# Nanobody variants against a PAS domain-containing protein

The target is a PAS domain-containing protein from Caulobacteraceae.

Target sequence: MLDYLARQYADSDTAVVITDVDFSATGPKILFSNAAAERMTGYAPSEMIGRTPRMLQGAGTTLAARKALARAIRRDDRSTVVIRNYRKNGEPYDCAISVQILRDAAGAPTLALAFEQERPIRAGRRRTFGD

Starting nanobody, numbered sequentially along the chain: QVQLQESGGGSVQAGGSLRLSCVASGSTSSIELMDWYRQAPGKQRELVAGIFSGGFTFYGDFVKGRFTISRDNAKNTVYLQMDSLKPEDTAVYYCAALSLSPEGPPENYWGHGTQVTVSS

All structures and binding effects here come from computation, not measurement.

## 1. Phe56Leu

Problem: Does the CDR2 variant Phe56Leu hold onto the target as well as its parent, the starting design?

Solution: Yes, and it is predicted to hold even better. Phenylalanine lies against target Met1 and Tyr4, and leucine keeps both while adding Leu5. Its smaller, branched side chain may fit this hydrophobic helix better than a ring does. The gain comes even though binder Tyr37 loses a hydrogen bond to the backbone of target Asp76. This variant becomes the parent.

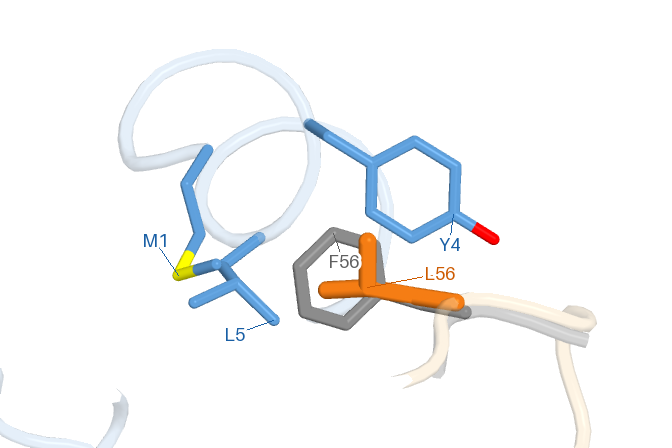
Phe56Leu beside target Met1, Tyr4 and Leu5, with the old side chain gray, the new one orange and target residues blue. Each close-up shows one of several predicted models, with close polar atoms joined by dashes; the description keeps to bonds found in a majority of the models.

## 2. Leu33Asp and Ser53Leu

Problem: Would Leu33Asp in CDR1, with Ser53Leu in CDR2, hurt how the binder sticks?

Solution: Yes, the pair is predicted to hurt badly. In the parent, binder Leu33 rests against target Arg78 and Gln100, while binder Ser53 only grazes target Gln8. The variant cannot be placed reliably, so its contacts are unknown. Burying a charge at 33 or crowding position 53 could be responsible. The parent stays.

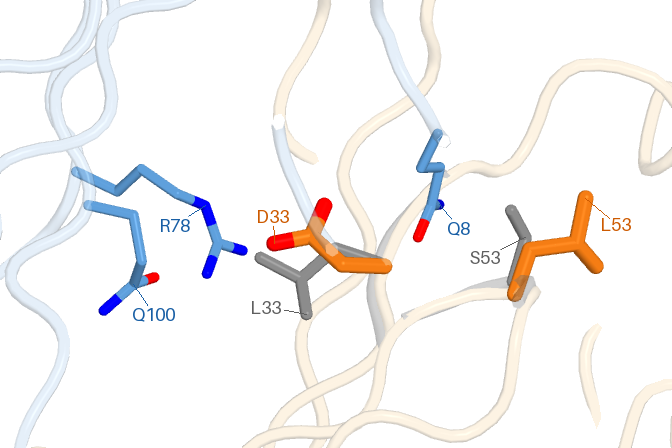
Leu33Asp and Ser53Leu laid onto the parent's pose, near target Gln8, Arg78 and Gln100.

## 3. Leu100Arg and Pro106Gly

Problem: Would a variant with Leu100Arg and Pro106Gly, both in CDR3, be preferred over the parent?

Solution: No, the parent is predicted to bind far better. Binder Leu100 covers target Thr14 and Phe115. Binder Pro106 sits on target Ser98 and Phe115, and its backbone hydrogen-bonds to target Thr80. Neither replacement keeps a lasting contact. Arginine plausibly suits this nonpolar patch poorly, and glycine gives up proline's ring and stiffness. Both are dropped.

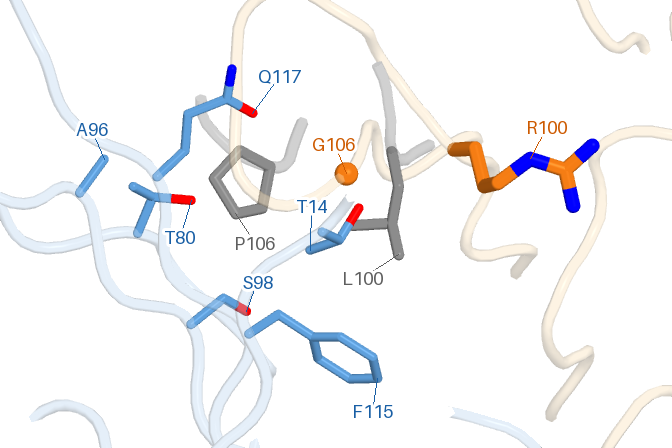
Pro106Gly and Leu100Arg with target Thr14, Thr80, Ser98 and Phe115.

## 4. Leu56Tyr and Pro102Ser

Problem: Is the nanobody a worse binder after Leu56Tyr in CDR2 and Pro102Ser in CDR3?

Solution: Yes, it is expected to bind worse. Tyrosine retains target Met1 and Tyr4 but loses Leu5, resembling the original phenylalanine. Serine preserves the backbone hydrogen bond from binder position 102 to target Gln117. An aromatic ring at 56 is the likelier cause, though a looser CDR3 could contribute. The parent stands.

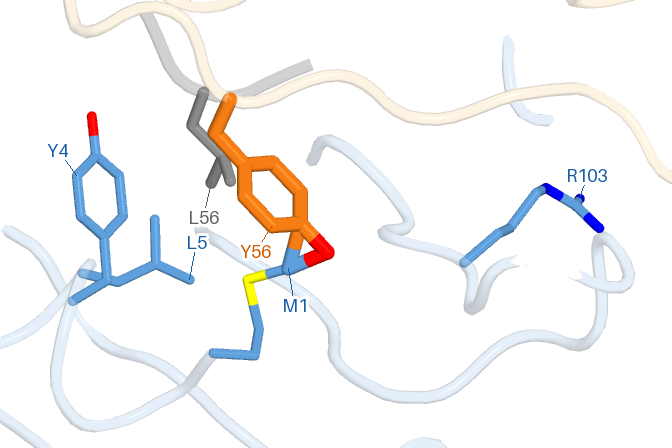
Leu56Tyr near target Met1, Tyr4 and Leu5.

## 5. Leu33Ile and Gly104Lys

Problem: Is binding enhanced by Leu33Ile in CDR1 together with Gly104Lys in CDR3?

Solution: Yes, predicted binding is enhanced. Isoleucine keeps leucine's contacts with target Arg78 and Gln100 and also reaches Phe115, on the target's sheet. Lysine, like the glycine before it, only brushes target Gln117. Elsewhere, binder Tyr37 meets target Asp77, and binder Phe52 meets target Leu5. The contacts suggest a snugger fit at 33, but neither substitution is tested alone. Both pass into the new parent.

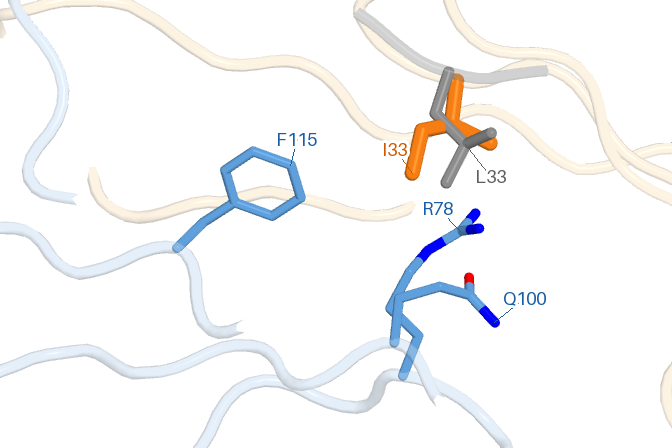
Leu33Ile among target Arg78, Gln100 and Phe115.

## 6. Leu56Met and Phe58Gly

Problem: Do the CDR2 substitutions Leu56Met and Phe58Gly compromise binding?

Solution: Yes, computed binding is severely compromised. Methionine keeps target Leu5 but trades Tyr4 for Leu102. Binder Phe58 covers target Gln100 and Leu102, a job that glycine, with no side chain, cannot do. Binder Ile33 and Leu98 also slip off target Arg78. Losing the ring probably matters most, although methionine may share the cost. Neither is kept.

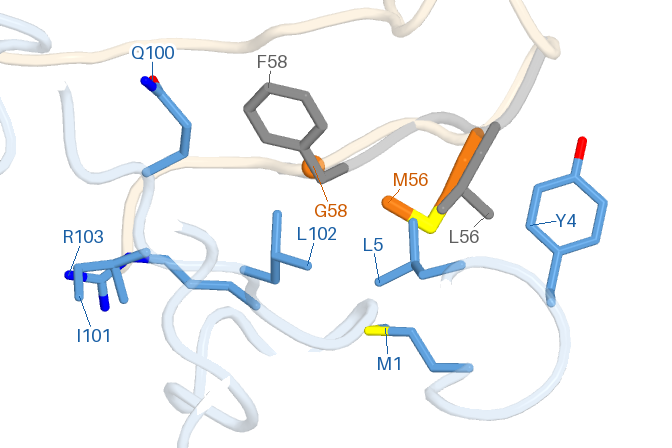
Leu56Met and Phe58Gly with target Tyr4, Leu5, Gln100 and Leu102.

## 7. Asp35Ser and Glu103Gly

Problem: With Asp35Ser in CDR1 and Glu103Gly in CDR3, does the binder still hold on as well?

Solution: Yes, and the prediction is better still. Aspartate's salt bridge to target Arg78 gives way to a hydrogen bond from serine. Position 103 stays at the fringe, skimming target Gln117 and now Pro120, while binder Pro102 loses its backbone hydrogen bond to target Gln117. The contacts alone do not explain the gain. Perhaps a neutral hydroxyl costs less to bury than a carboxylate, or glycine relaxes the loop. This variant becomes the parent.

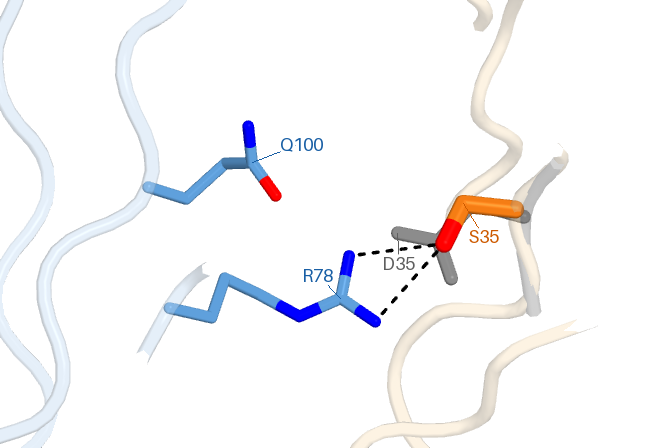
Asp35Ser next to target Arg78 and Gln100.

## 8. Ser35Ala

Problem: Would Ser35Ala in CDR1 hurt the binder's grip?

Solution: Yes, it is predicted to hurt. Alanine lacks the hydroxyl that hydrogen-bonds to target Arg78 and hardly reaches that residue. As the only change, it suggests that small size is not enough here and that the arginine needs a polar partner. The parent keeps Ser35.

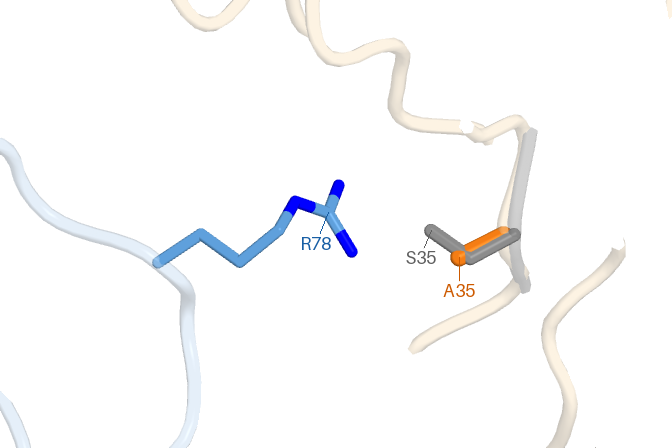
Ser35Ala facing target Arg78.

## 9. Leu56Phe and Leu98Phe

Problem: Would Leu56Phe in CDR2, with Leu98Phe in CDR3, be preferred for engaging the target?

Solution: No, the parent is predicted to bind better. Phe56 adds target Met1 to leucine's Tyr4 and Leu5, and binder Phe98 adds target Ser98 to Arg78 and Phe115. However, binder Ile33, Pro105 and Pro106 lose target Gln100, Ala96 and Phe115, respectively. The rings may push their neighbors away. Since Phe56 touches target Leu5 here, leucine's earlier advantage may lie in shape more than in that contact. Both leucines stay.

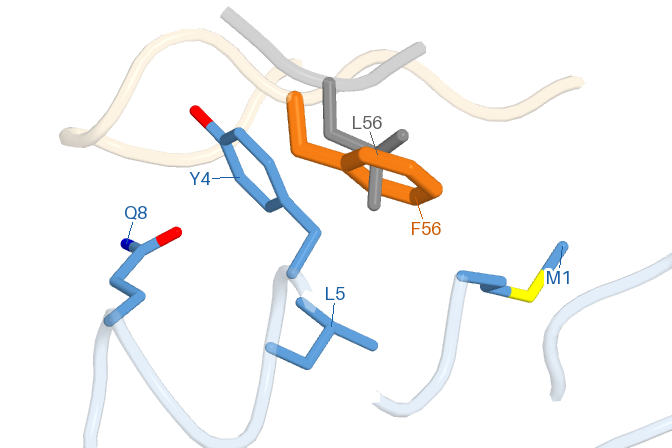
Leu56Phe against target Met1, Tyr4, Leu5 and Gln8.

## 10. Tyr59His

Problem: Does Tyr59His in CDR2 make this a worse binder?

Solution: No, it is expected to bind about the same. Tyrosine only skirts target Arg103 and Gly107, and histidine just skirts Arg103. Binder Asp61 gains a contact with that arginine, to no evident benefit. Position 59 seems too peripheral for this exchange to matter, and the parent is retained.

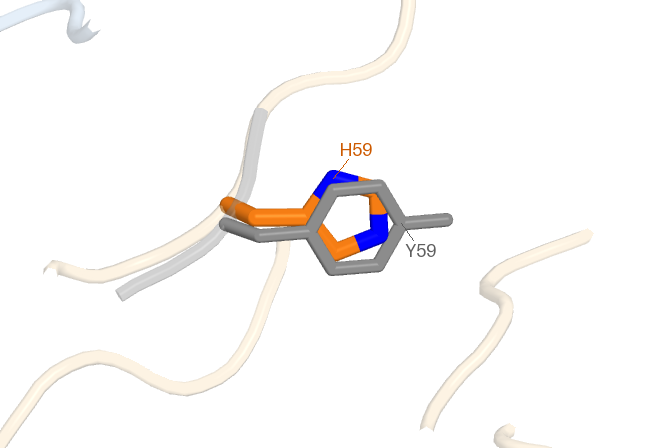
Tyr59His, with no target residue close enough to be drawn.

## 11. Lys104Val and Pro106Tyr

Problem: Do the CDR3 substitutions Lys104Val and Pro106Tyr enhance binding?

Solution: No, modelled binding is diminished. Valine gains a backbone hydrogen bond to target Gln117, which lysine scarcely reaches. Tyrosine also bonds to that glutamine through its backbone and leans on target Thr14. In exchange, it gives up proline's seat on target Ala96, Ser98 and Phe115 and the hydrogen bond to Thr80. The new bonds apparently cannot make up for a displaced loop. The parent stays.

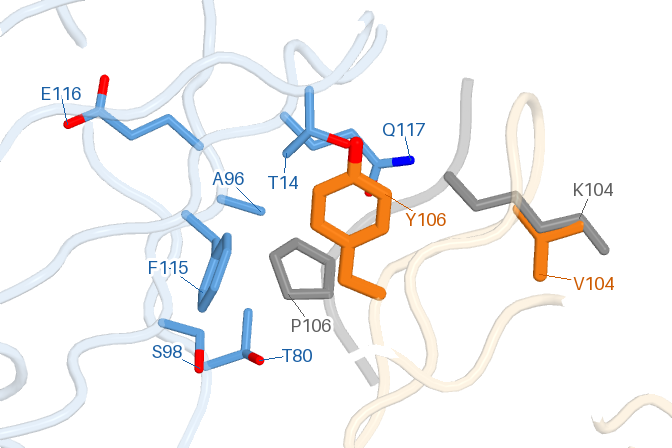
Pro106Tyr and Lys104Val with target Thr14, Thr80, Ala96, Ser98, Phe115 and Gln117.

## 12. Ser35Arg and Pro105Asn

Problem: Is binding compromised by Ser35Arg in CDR1 and Pro105Asn in CDR3?

Solution: Yes, and the predicted loss is large. Binder Arg35 hydrogen-bonds to target Gln100 in place of Arg78, and asparagine leaves proline's partner, target Ala96, for Arg119. Target Arg78 loses binder Ile33 and Leu98 and ends up near the like charge of binder Arg45. A long, positive side chain at 35 plausibly dislodges it, though the change at 105 may also count. Both are discarded.

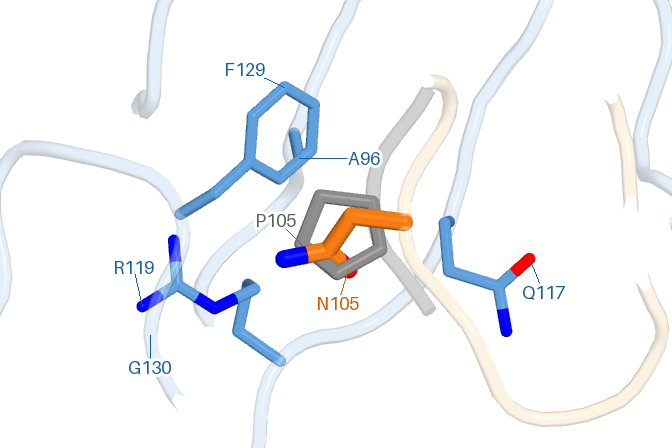
Pro105Asn near target Ala96, Gln117 and Arg119.

## 13. Ile33Gln and Ala97Glu

Problem: Does a variant with Ile33Gln in CDR1 and Ala97Glu in CDR3 hold on as well as the parent?

Solution: No, it is predicted to hold far less well. Glutamine hydrogen-bonds to target Arg78 and Gln100 but gives up isoleucine's close fit against them and Phe115. Glutamate, like alanine, has only marginal contact with target Arg78 and forms no salt bridge. Position 33 may need nonpolar bulk more than hydrogen bonds, or the unpaired charge at 97 may be costly. The parent is unchanged.

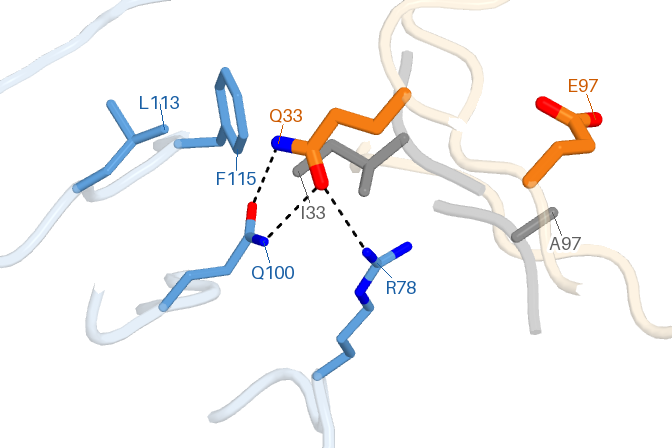
Ile33Gln and Ala97Glu with target Arg78, Gln100 and Phe115.

## 14. Ser35Asp and Gly103Arg

Problem: Would Ser35Asp in CDR1, with Gly103Arg in CDR3, hurt how the binder sticks?

Solution: Yes, the pair is expected to hurt. Aspartate restores the salt bridge to target Arg78 in place of serine's hydrogen bond, while binder Arg103, like glycine, only grazes target Gln117 and Pro120. As in variant 7, Ser35 with Gly103 comes out ahead, but the positions again change together, so either could be responsible. The parent stands.

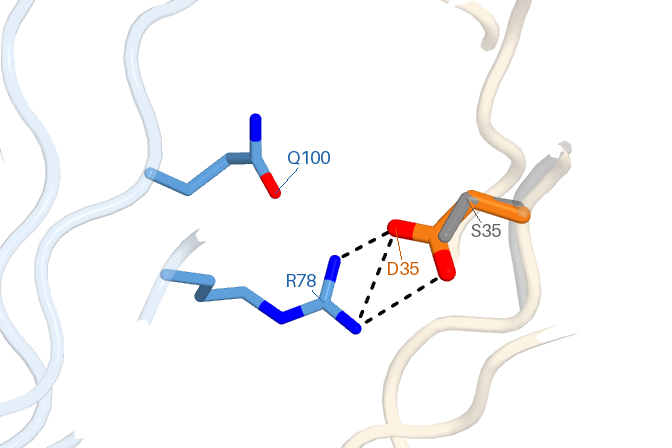
Ser35Asp beside target Arg78 and Gln100.

## 15. Glu32Ile and Asn108Thr

Problem: Would Glu32Ile in CDR1, with Asn108Thr in CDR3, be preferred over the parent?

Solution: No, predictions favor the parent by a wide margin. Binder Glu32 hydrogen-bonds to target Tyr9 and lies along Tyr9 and Phe115; isoleucine keeps only Phe115. Binder Asn108 hydrogen-bonds to both the backbone and side chain of target Arg78, which the shorter threonine hardly reaches. Binder Ile33 also loses target Arg78 and Gln100. Both polar anchors vanish at once, so their shares are unknown. Neither substitution is kept.

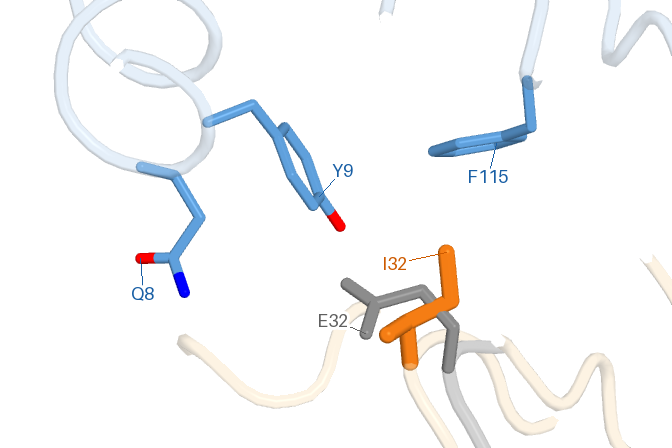
Glu32Ile near target Gln8, Tyr9 and Phe115.

## 16. Phe52Val and Pro105Leu

Problem: Is this a worse binder after Phe52Val in CDR2 and Pro105Leu in CDR3?

Solution: No, predicted binding is about the same. Binder Phe52 nestles among target Leu5, Tyr9, Leu102 and Leu113, whereas valine makes only glancing contact. Binder Leu105 keeps target Ala96 and adds Arg119. New hydrogen bonds, from binder Tyr37 to the backbone of target Asp76 and from binder Ser53 to target Gln8, may offset the lost ring. Without a gain, the parent stays.

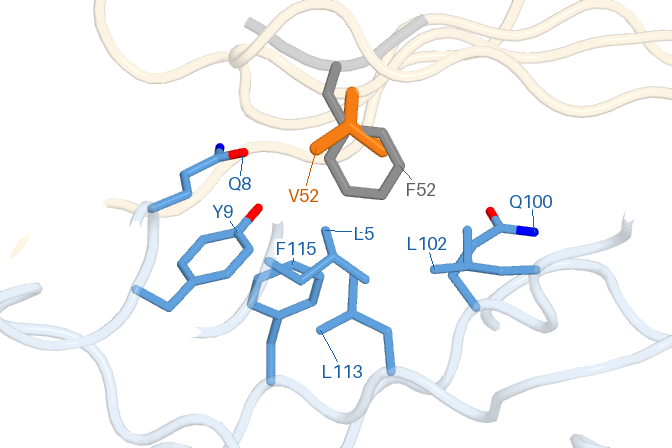
Phe52Val among target Leu5, Gln8, Tyr9, Leu102 and Leu113.

## 17. Glu32Met and Gly54Leu

Problem: Is binding enhanced by Glu32Met in CDR1 and Gly54Leu in CDR2?

Solution: No, computed binding is greatly diminished. Methionine still touches target Tyr9 but loses the hydrogen bond to it and the contact with Phe115. Leucine keeps glycine's backbone hydrogen bond to target Tyr4 and adds contact with Gln8. As in variant 15, a nonpolar residue at 32 accompanies a large loss, which hints that the bond to Tyr9 matters. Leucine could also strain a turn suited to glycine. Both are dropped.

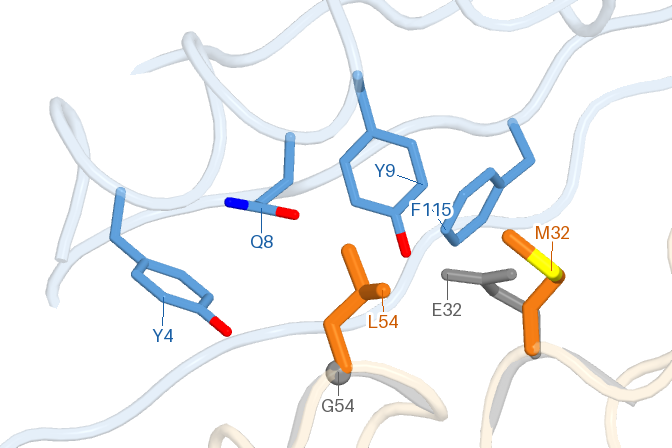
Glu32Met and Gly54Leu with target Tyr4, Gln8, Tyr9 and Phe115.

## What this target wants

The best design is variant 7, carrying Leu33Ile, Asp35Ser, Phe56Leu, Glu103Gly and Gly104Lys. It is predicted to bind far better than the starting nanobody, with a confidently modelled interface.

Final sequence: QVQLQESGGGSVQAGGSLRLSCVASGSTSSIEIMSWYRQAPGKQRELVAGIFSGGLTFYGDFVKGRFTISRDNAKNTVYLQMDSLKPEDTAVYYCAALSLSPGKPPENYWGHGTQVTVSS

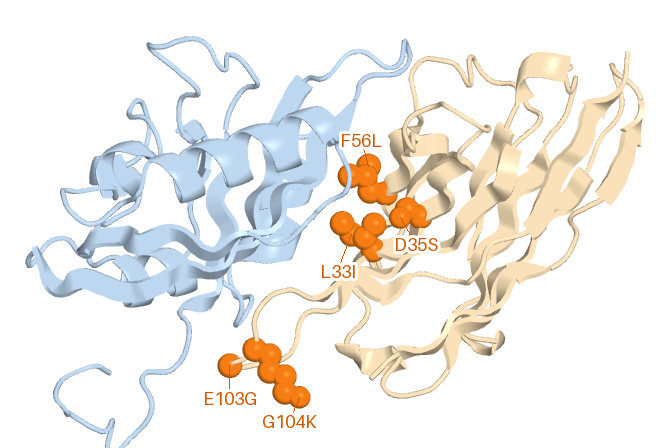
The whole final complex, with the target pale blue, the binder pale orange and side chains that differ from the start as orange spheres.

Around target Arg78, the predictions favor neutral hydrogen-bonding partners, binder Ser35 and Asn108, flanked by aliphatic Ile33 and Leu98. Over target Phe115 and its neighboring strands, they favor nonpolar cover from binder Ile33, Leu98, Leu100 and Pro106, with Phe58 on target Gln100 and Leu102. Along the target's N-terminal helix, they favor binder Glu32 bonded to Tyr9, Gly54 beside Tyr4, and Leu56 against Tyr4 and Leu5. Binder position 59 accepts histidine, and Phe52 can give way to valine, at least alongside Pro105Leu.

The predictions disfavor aromatic rings at binder positions 56 and 98, polar residues at 33 and 100, nonpolar residues at 32, alanine or charged residues at 35, and the loss of Phe58, Pro106 or Asn108. Most of these preferences come from paired substitutions; only leucine over phenylalanine at 56 and serine over alanine at 35 are isolated. Throughout, an added contact or salt bridge is no guarantee of better predicted binding.